Scientist: How does a small protein grip a surface where lysines and arginines lie among exposed leucines and tyrosines? It has to accommodate charge and cover hydrophobic patches at once. Our target is the insertion element IS150 protein InsJ-like helix-turn-helix domain-containing protein from an unclassified Lactococcus.

The target sequence is: MRSFLMVKYSYELKRQVIQDYLEGLGGYKKLAQKYGLPTKSIILQWLNVYEYYGFEGLKRKRKKRTYSREFKLNAVEYYLSKDISYCEAANQLDIDAPTLLTAWVLKYNKYGTNAFRNNGKRQL

The starting minibinder, 76 residues long, is: SLKYDIIPVKLGSHPSYFVLFEDDNGFIFAAFVQIDDDGDYHVEVVDPDAEEYLSEEEIEEYKNLAKELLKKYLAQ

Here is the predicted structure of the unmutated complex.
Amino acid sequence: MRSFLMVKYSYELKRQVIQDYLEGLGGYKKLAQKYGLPTKSIILQWLNVYEYYGFEGLKRKRKKRTYSREFKLNAVEYYLSKDISYCEAANQLDIDAPTLLTAWVLKYNKYGTNAFRNNGKRQL
Amino acid sequence: SLKYDIIPVKLGSHPSYFVLFEDDNGFIFAAFVQIDDDGDYHVEVVDPDAEEYLSEEEIEEYKNLAKELLKKYLAQ
């Protein structure tokens, strides 16, 4: 049982909104109003998922997952050793979002193997 | 002292950027900023643990700062 639930939207709603957007039936503001969504940023988030993983990505439930330091280092090394996109690498490694992997790579580029040490400290 | 980097990334069809903040003690915050078709800026918090060391007010301040810094960067 999950410790909490975010506001959920059905796959069918997400698909319909994205389909309307792709067909040119309105911009983000108009579609948010049409479907009673609290902000247009929600539609951008769904469009990102669609662009990363297709409609199948919109069926995925967002998992609340923590990642160990070693997992993050291995993911970065995997990405850097391959000639693939962040989206492809994140999907292959079952990382919730490509933005997570991208952030880990950027931190690694800046701090090297120390990128993820002491991340539990107040400044980390 | 507070430092930042703006890093363009390819993560879909919209202009997308990471804005990274750090101080003398190291990394603080990462924001993912996208510009929608209307030219409006959207900021997503990338670090899921940010609330463990930043207040909600501090997070909103960094999000707003990331947006303003990116606007300035793109105007140059």

Colleague: Every structure and outcome here comes from prediction rather than measurement. Each variant mutates the binder and is compared with the parent, the best design so far.

Scientist: Would p.Glu22Arg/p.Glu44Gln be a stronger or a weaker candidate?

Colleague: Neither; it is predicted to be equivalent, so the parent stays. Arg22, on the second strand, trades a salt bridge to target Lys110 and a hydrogen bond to Tyr111 for packing on that tyrosine. Position 44 stays peripheral. The salt bridge seems dispensable here.

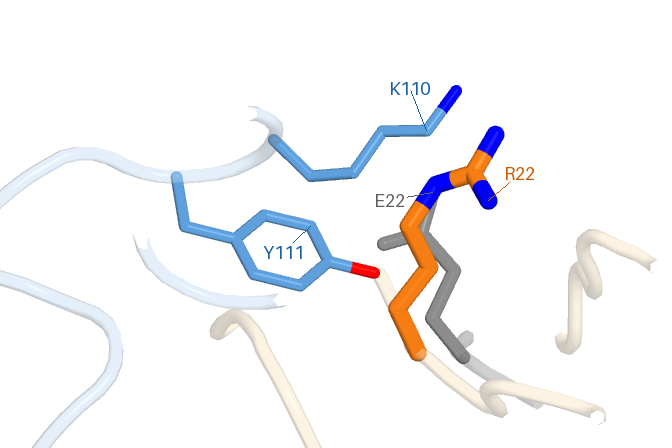
The p.Glu22Arg mutation beside target Lys110 and Tyr111, with the old side chain gray, the new one orange and target residues blue. In every panel, a dashed line is a polar contact in that particular model; some don't hold up in repeat predictions, and the text doesn't count them.

Scientist: Give me a call on p.Ile28Phe/p.Gln34His: keep, cut, or indifferent?

Colleague: Cut; predicted binding worsens. On the third strand, His34 preserves the contacts with target Leu44 and Asn48, and Phe28 reaches Arg122. Binder His14 loses target Leu47, but that hardly settles the cause.

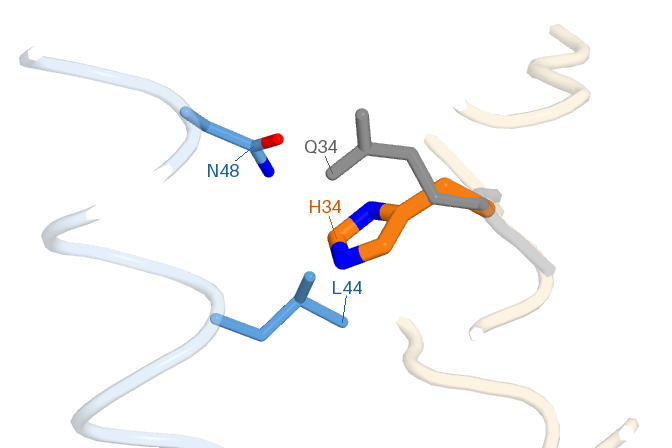
The p.Gln34His mutation with target Leu44 and Asn48.

Scientist: How does p.Ile7Leu/p.His14Trp change affinity?

Colleague: It probably lowers it, by prediction. Leu7 still packs on target Leu106. Trp14, in a loop, keeps histidine's contacts and adds packing on target Tyr28, so the contacts leave the decline unexplained.

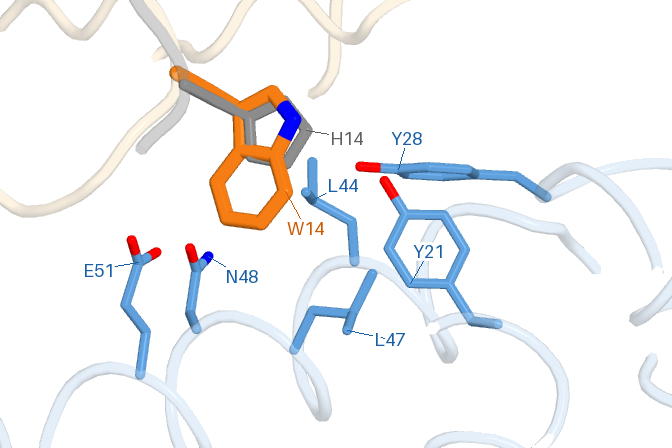
The p.His14Trp mutation amid target Tyr28, Leu44 and Leu47.

Scientist: Is p.Ile7Thr/p.Glu22Asp worse at binding than the parent?

Colleague: No, it is predicted to be better and becomes the parent. Thr7, on the first strand, still covers target Leu106. Asp22 keeps the bonds to target Lys110 and Tyr111 and also packs on the ring. The shorter acid may fit more snugly, though either mutation could be responsible.

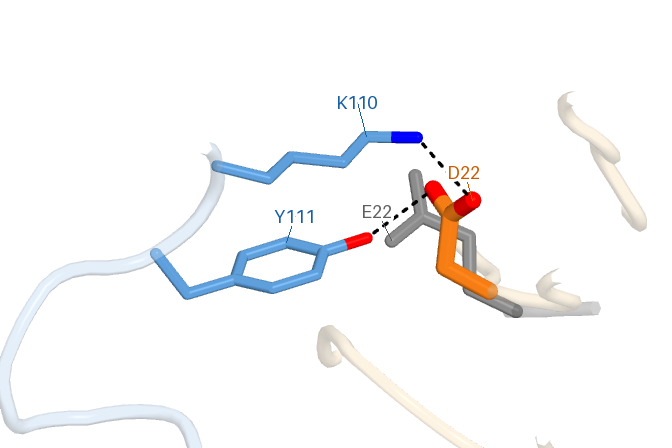
The p.Glu22Asp mutation with target Lys110 and Tyr111.

Scientist: Would p.Leu11Phe/p.Asn25Leu/p.Phe32Tyr/p.Tyr53Phe be stronger or weaker?

Colleague: Weaker, the prediction suggests. Phe11 spreads onto target Pro98 and Thr102, but its loop loses a backbone hydrogen bond to Tyr52. Leu25 reaches target Arg122, Phe53 moves from there to Lys121, and Tyr32 stays on Thr99. The extra packing brings no net benefit.

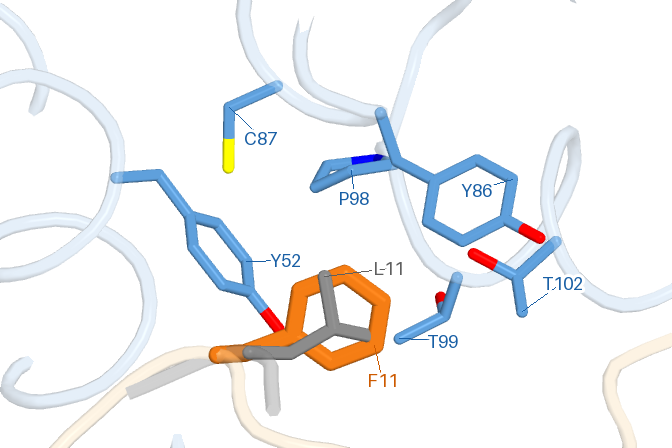
The p.Leu11Phe mutation among target Tyr52, Tyr86, Pro98, Thr99 and Thr102.

Scientist: Keep or cut p.Phe32Asp/p.Asp37His?

Colleague: Cut; modelled binding worsens. Asp32 only grazes target Thr99, which the phenyl ring covers in the parent. His37 swaps a hydrogen bond to target Tyr21 for packing on Tyr21 and Tyr28. Replacing a hydrophobic contact with a charge plausibly hurts.

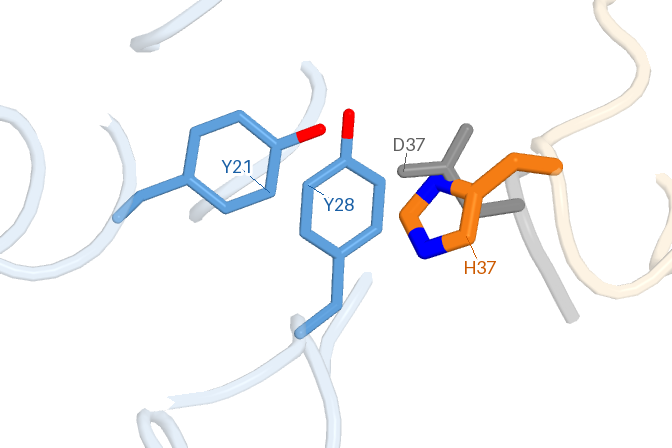
The p.Asp37His mutation with target Tyr21 and Tyr28.

Scientist: What does p.Leu11Phe/p.Phe18Gln/p.Phe27Tyr/p.Leu54Glu do to affinity?

Colleague: Predicted affinity falls sharply, and no reliable bound arrangement emerges. In the parent, Phe18 on the second strand covers target Thr99, Thr102, Ala103 and Leu106. Polar glutamine would suit that patch poorly, but the mutations cannot be separated.

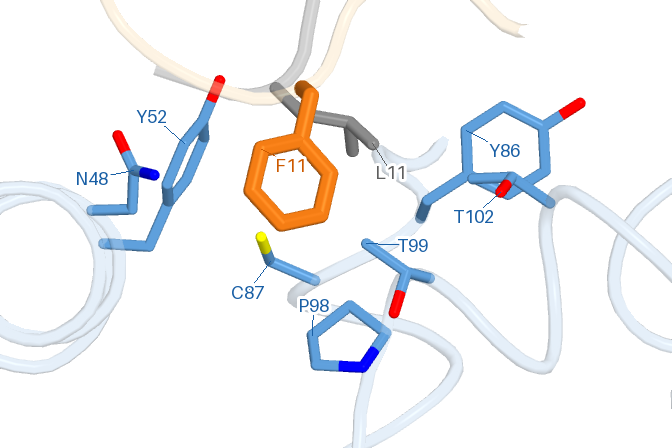
The p.Leu11Phe mutation near target Tyr52, Tyr86 and Thr99.

Scientist: Is p.Phe18Trp/p.Asp49His worse than the parent?

Colleague: Yes, it is predicted to be worse. Trp18 hydrogen-bonds to target Thr102 but stops packing on it and Thr99. His49, in the first helix, forfeits the salt bridge to target Lys72. Either loss could matter.

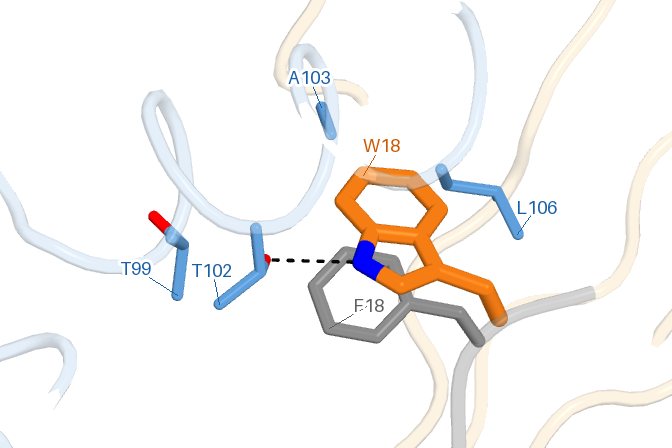
The p.Phe18Trp mutation against target Thr99, Thr102, Ala103 and Leu106.

Scientist: Stronger or weaker with p.Ser13Met/p.Leu20Met/p.Gln34Ile/p.Leu54Ala?

Colleague: Much weaker, as modelled. Met13 loses the side-chain hydrogen bond to target Glu51, and Ile34 the one to Asn48; neither hydrophobic side chain can replace them. Met20 drifts from target Leu106 to Lys110, while binder Phe18 loses both threonines. The damage looks distributed.

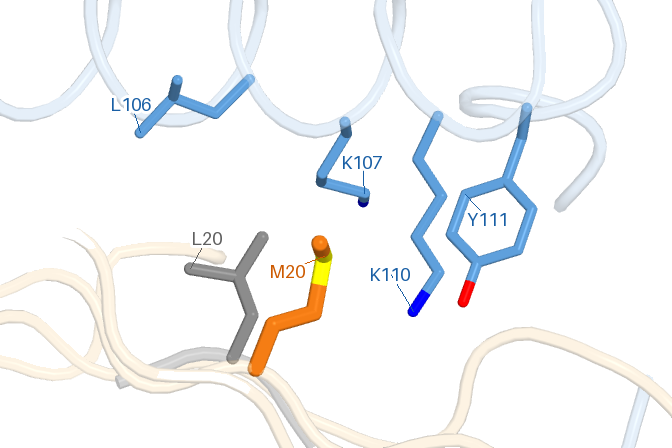
The p.Leu20Met mutation near target Leu106 and Lys110.

Scientist: Your call on p.Thr7Gly/p.Asn25Glu?

Colleague: Cut; computed binding worsens. Glu25 gains a salt bridge to target Arg122, but Gly7 has no side chain to cover Leu106. Glycine may also loosen the strand.

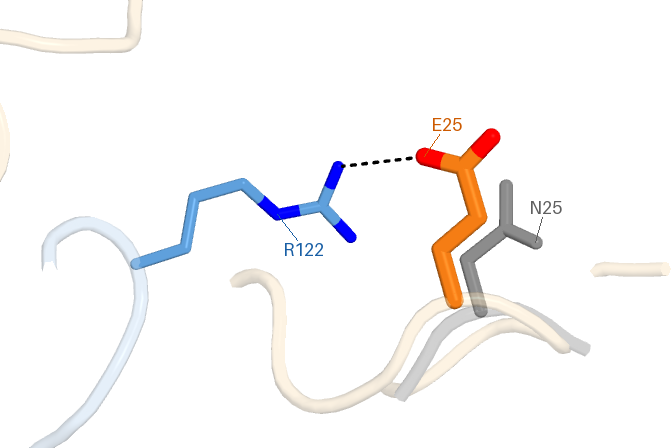
The p.Asn25Glu mutation with target Arg122, the old binder laid onto the new pose.

Scientist: How does p.Gly12Thr/p.Asp49Glu change affinity?

Colleague: It is predicted to raise it, and this becomes the parent. Where the loop glycine only brushes the surface, Thr12 packs on target Asn48, Glu51 and Tyr52. Glu49 retains the salt bridge to target Lys72. Filling that gap may help, though the longer acid could contribute too.

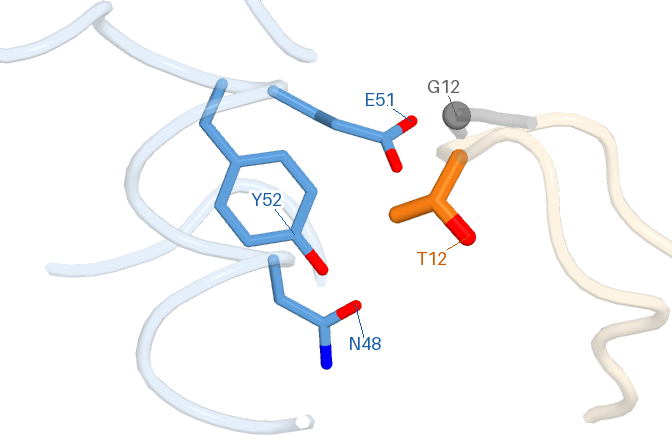
The p.Gly12Thr mutation with target Asn48, Glu51 and Tyr52.

Scientist: Is p.Asp22Glu/p.Asp24Glu/p.Asp37Tyr/p.Val45Ile worse than that parent?

Colleague: No, it is predicted to be better, and all four mutations carry forward. The restored Glu22 pairs with target Arg117 instead of Lys110, and binder Phe27 leaves target Lys107 and Tyr111, now lying along Asn118 to Gly120. Tyr37 gives up the hydrogen bond to target Tyr21, while Glu24 and Ile45 make no lasting contact. The gain may come from this rearrangement along the target's tail.

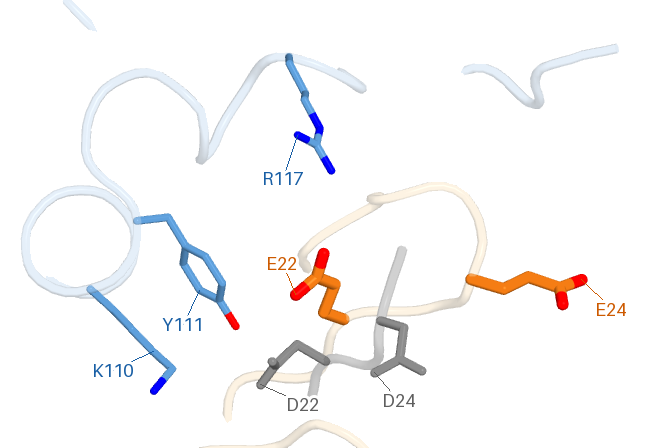
The p.Asp22Glu and p.Asp24Glu mutations with target Lys110, Tyr111 and Arg117.

Scientist: Would p.Phe27Trp/p.Asp36Ala/p.Asp47Asn/p.Glu49Phe be stronger or weaker?

Colleague: Far weaker in prediction, with no dependable placement on the target. The parent's Asp36, Asp47 and Glu49 pair with target Lys40, Lys107 and Lys72, respectively. Neutralizing them together probably spoils the charge match, although the bulkier Trp27 may share the blame.

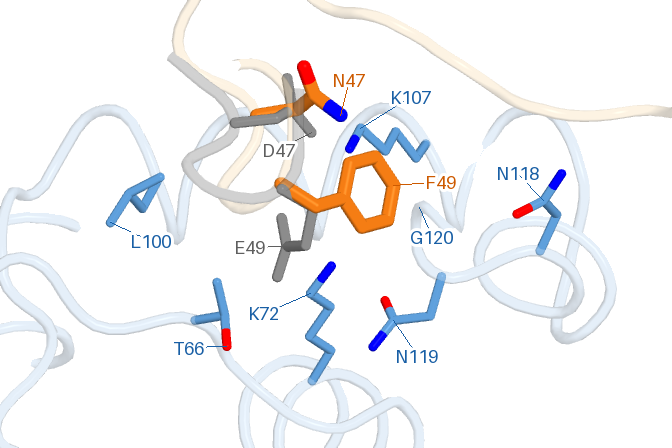
The p.Glu49Phe and p.Asp47Asn mutations near target Lys72 and Lys107, the variant laid onto the earlier design's pose.

Scientist: Keep or cut p.Glu44Ser/p.Asp47Asn?

Colleague: Cut; predicted binding worsens greatly, and the binder shifts position. Asn47, in a loop, loses the salt bridge to target Lys107. The parent's Glu44 only skims target Arg62, and an earlier variant tolerates glutamine there, so Asp47's charge is the likelier loss.

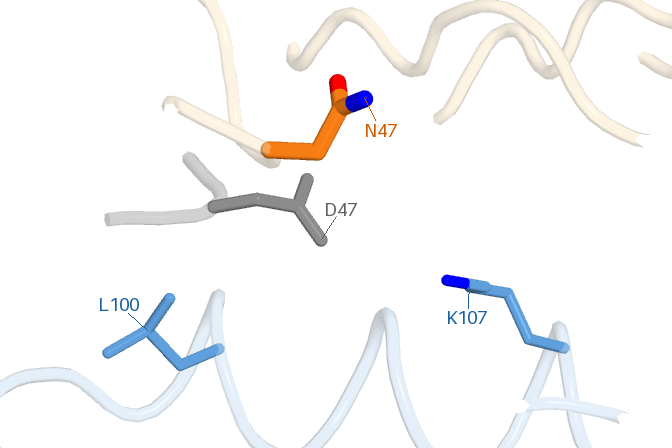
The p.Asp47Asn mutation with target Leu100 and Lys107.

Scientist: How does p.Leu11Glu/p.Phe18Ile change affinity?

Colleague: The prediction is that it lowers it. Glu11 abandons target Tyr86, Thr99 and Thr102, and Ile18 holds only Leu106. Binder Thr12 and Ser13 lose contacts too. A charge and a smaller side chain apparently leave this largely nonpolar patch uncovered.

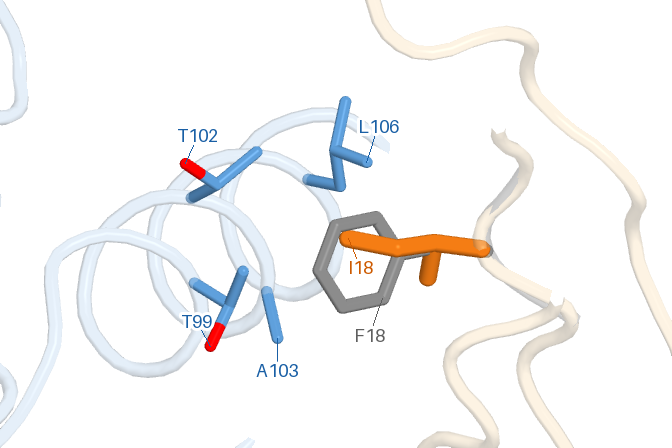
The p.Phe18Ile mutation with target Thr99, Thr102, Ala103 and Leu106.

Scientist: Is p.Ile28Val/p.Gln34Asn/p.His42Asp/p.Glu58Phe worse than the parent?

Colleague: Yes, far worse as computed. Shorter side chains reach less: Val28 loses target Ala115, Asn34 loses Leu44, and Asp42 stops packing on Lys40 and Ser41. Phe58, in the second helix, drops a salt bridge to target Arg122. These losses probably add up.

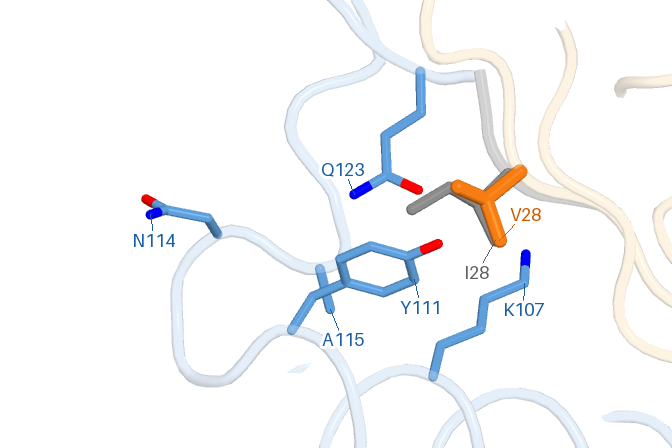
The p.Ile28Val mutation near target Lys107, Tyr111 and Ala115.

Scientist: Stronger or weaker with p.Gly26Leu/p.Glu49Arg?

Colleague: Weaker, by prediction. Position 26 stays marginal. Arg49 hydrogen-bonds to target Thr66 but loses the Lys72 salt bridge and the bond to Tyr67's backbone, and binder Asp47 parts from target Lys107. A positive charge seems ill suited beside these lysines.

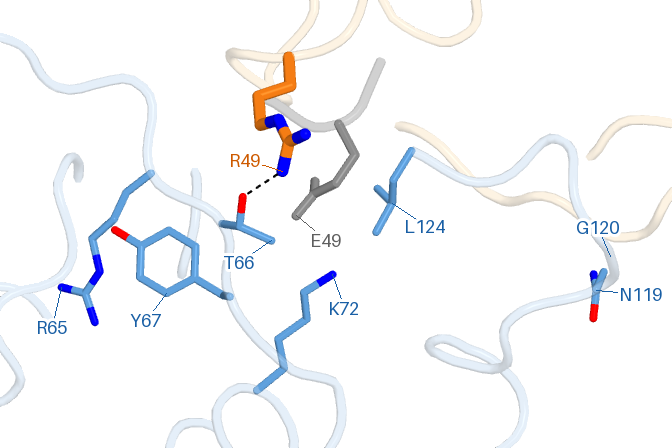
The p.Glu49Arg mutation near target Thr66, Tyr67 and Lys72.

Scientist: What is your call on p.Phe18Leu/p.Ile28Val/p.His42Lys/p.Glu49Asp?

Colleague: Cut; modelled binding worsens. Leu18 loses target Thr99, Val28 again loses Ala115, and Lys42, on the fourth strand, keeps only Leu44. Asp49 still pairs with target Lys72 but no longer reaches Tyr67. Keeping that charge evidently does not offset the other changes.

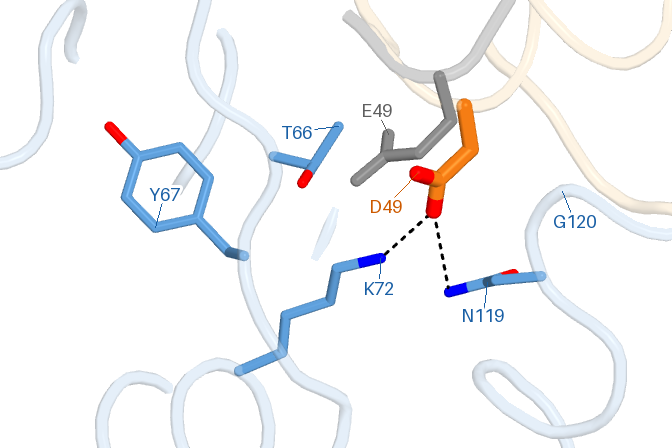
The p.Glu49Asp mutation near target Tyr67, Lys72 and Asn119.

Scientist: Which design comes out best overall?

Colleague: The one carrying p.Ile7Thr/p.Gly12Thr/p.Asp24Glu/p.Asp37Tyr/p.Val45Ile/p.Asp49Glu relative to the start. It is predicted to bind far better than the starting design, with a confidently modelled interface.

Its sequence is: SLKYDITPVKLTSHPSYFVLFEDENGFIFAAFVQIDYDGDYHVEIVDPEAEEYLSEEEIEEYKNLAKELLKKYLAQ

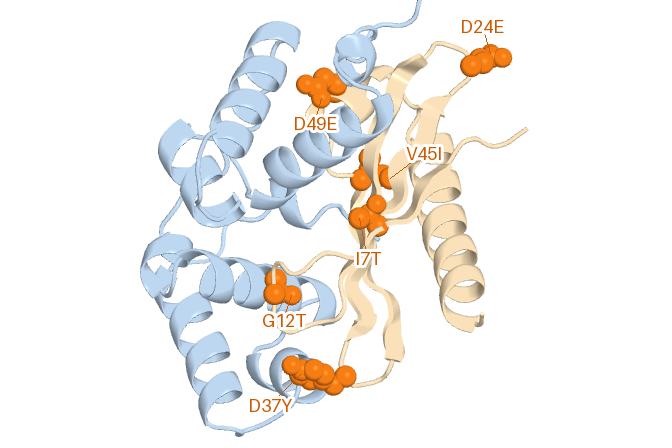
The final complex, with the target pale blue, the binder pale orange and side chains that differ from the start as orange spheres.

Scientist: So what does this target want from a binder?

Colleague: The predictions favor a hydrophobic center surrounded by acids, though grouped mutations make each assignment an inference. Binder Phe18 and Leu20, with Leu11, Phe32 and a modest side chain at 7, cover target Tyr86 and the helix face from Thr99 to Leu106. Binder Ile28 reaches target Tyr111 and Ala115, and Phe27 lies along the tail.

Around that center, they favor acids at binder positions 47 and 49, facing target Lys107 and Lys72, at 36, 38 and 40, facing Lys40, and at 58, facing Arg122. Position 22 is more forgiving. Binder Thr12, Ser13, His14, Gln34 and His42 supply close packing and hydrogen bonds around target Tyr28 and the stretch from Ser41 to Tyr52.

They disfavor neutralizing or reversing the charges at 47 and 49, putting charges in the hydrophobic center, and shortening side chains at 18, 28 or 34. Bulk alone is no remedy either: every variant with a larger aromatic side chain at 11, 14 or 18 is predicted to bind worse.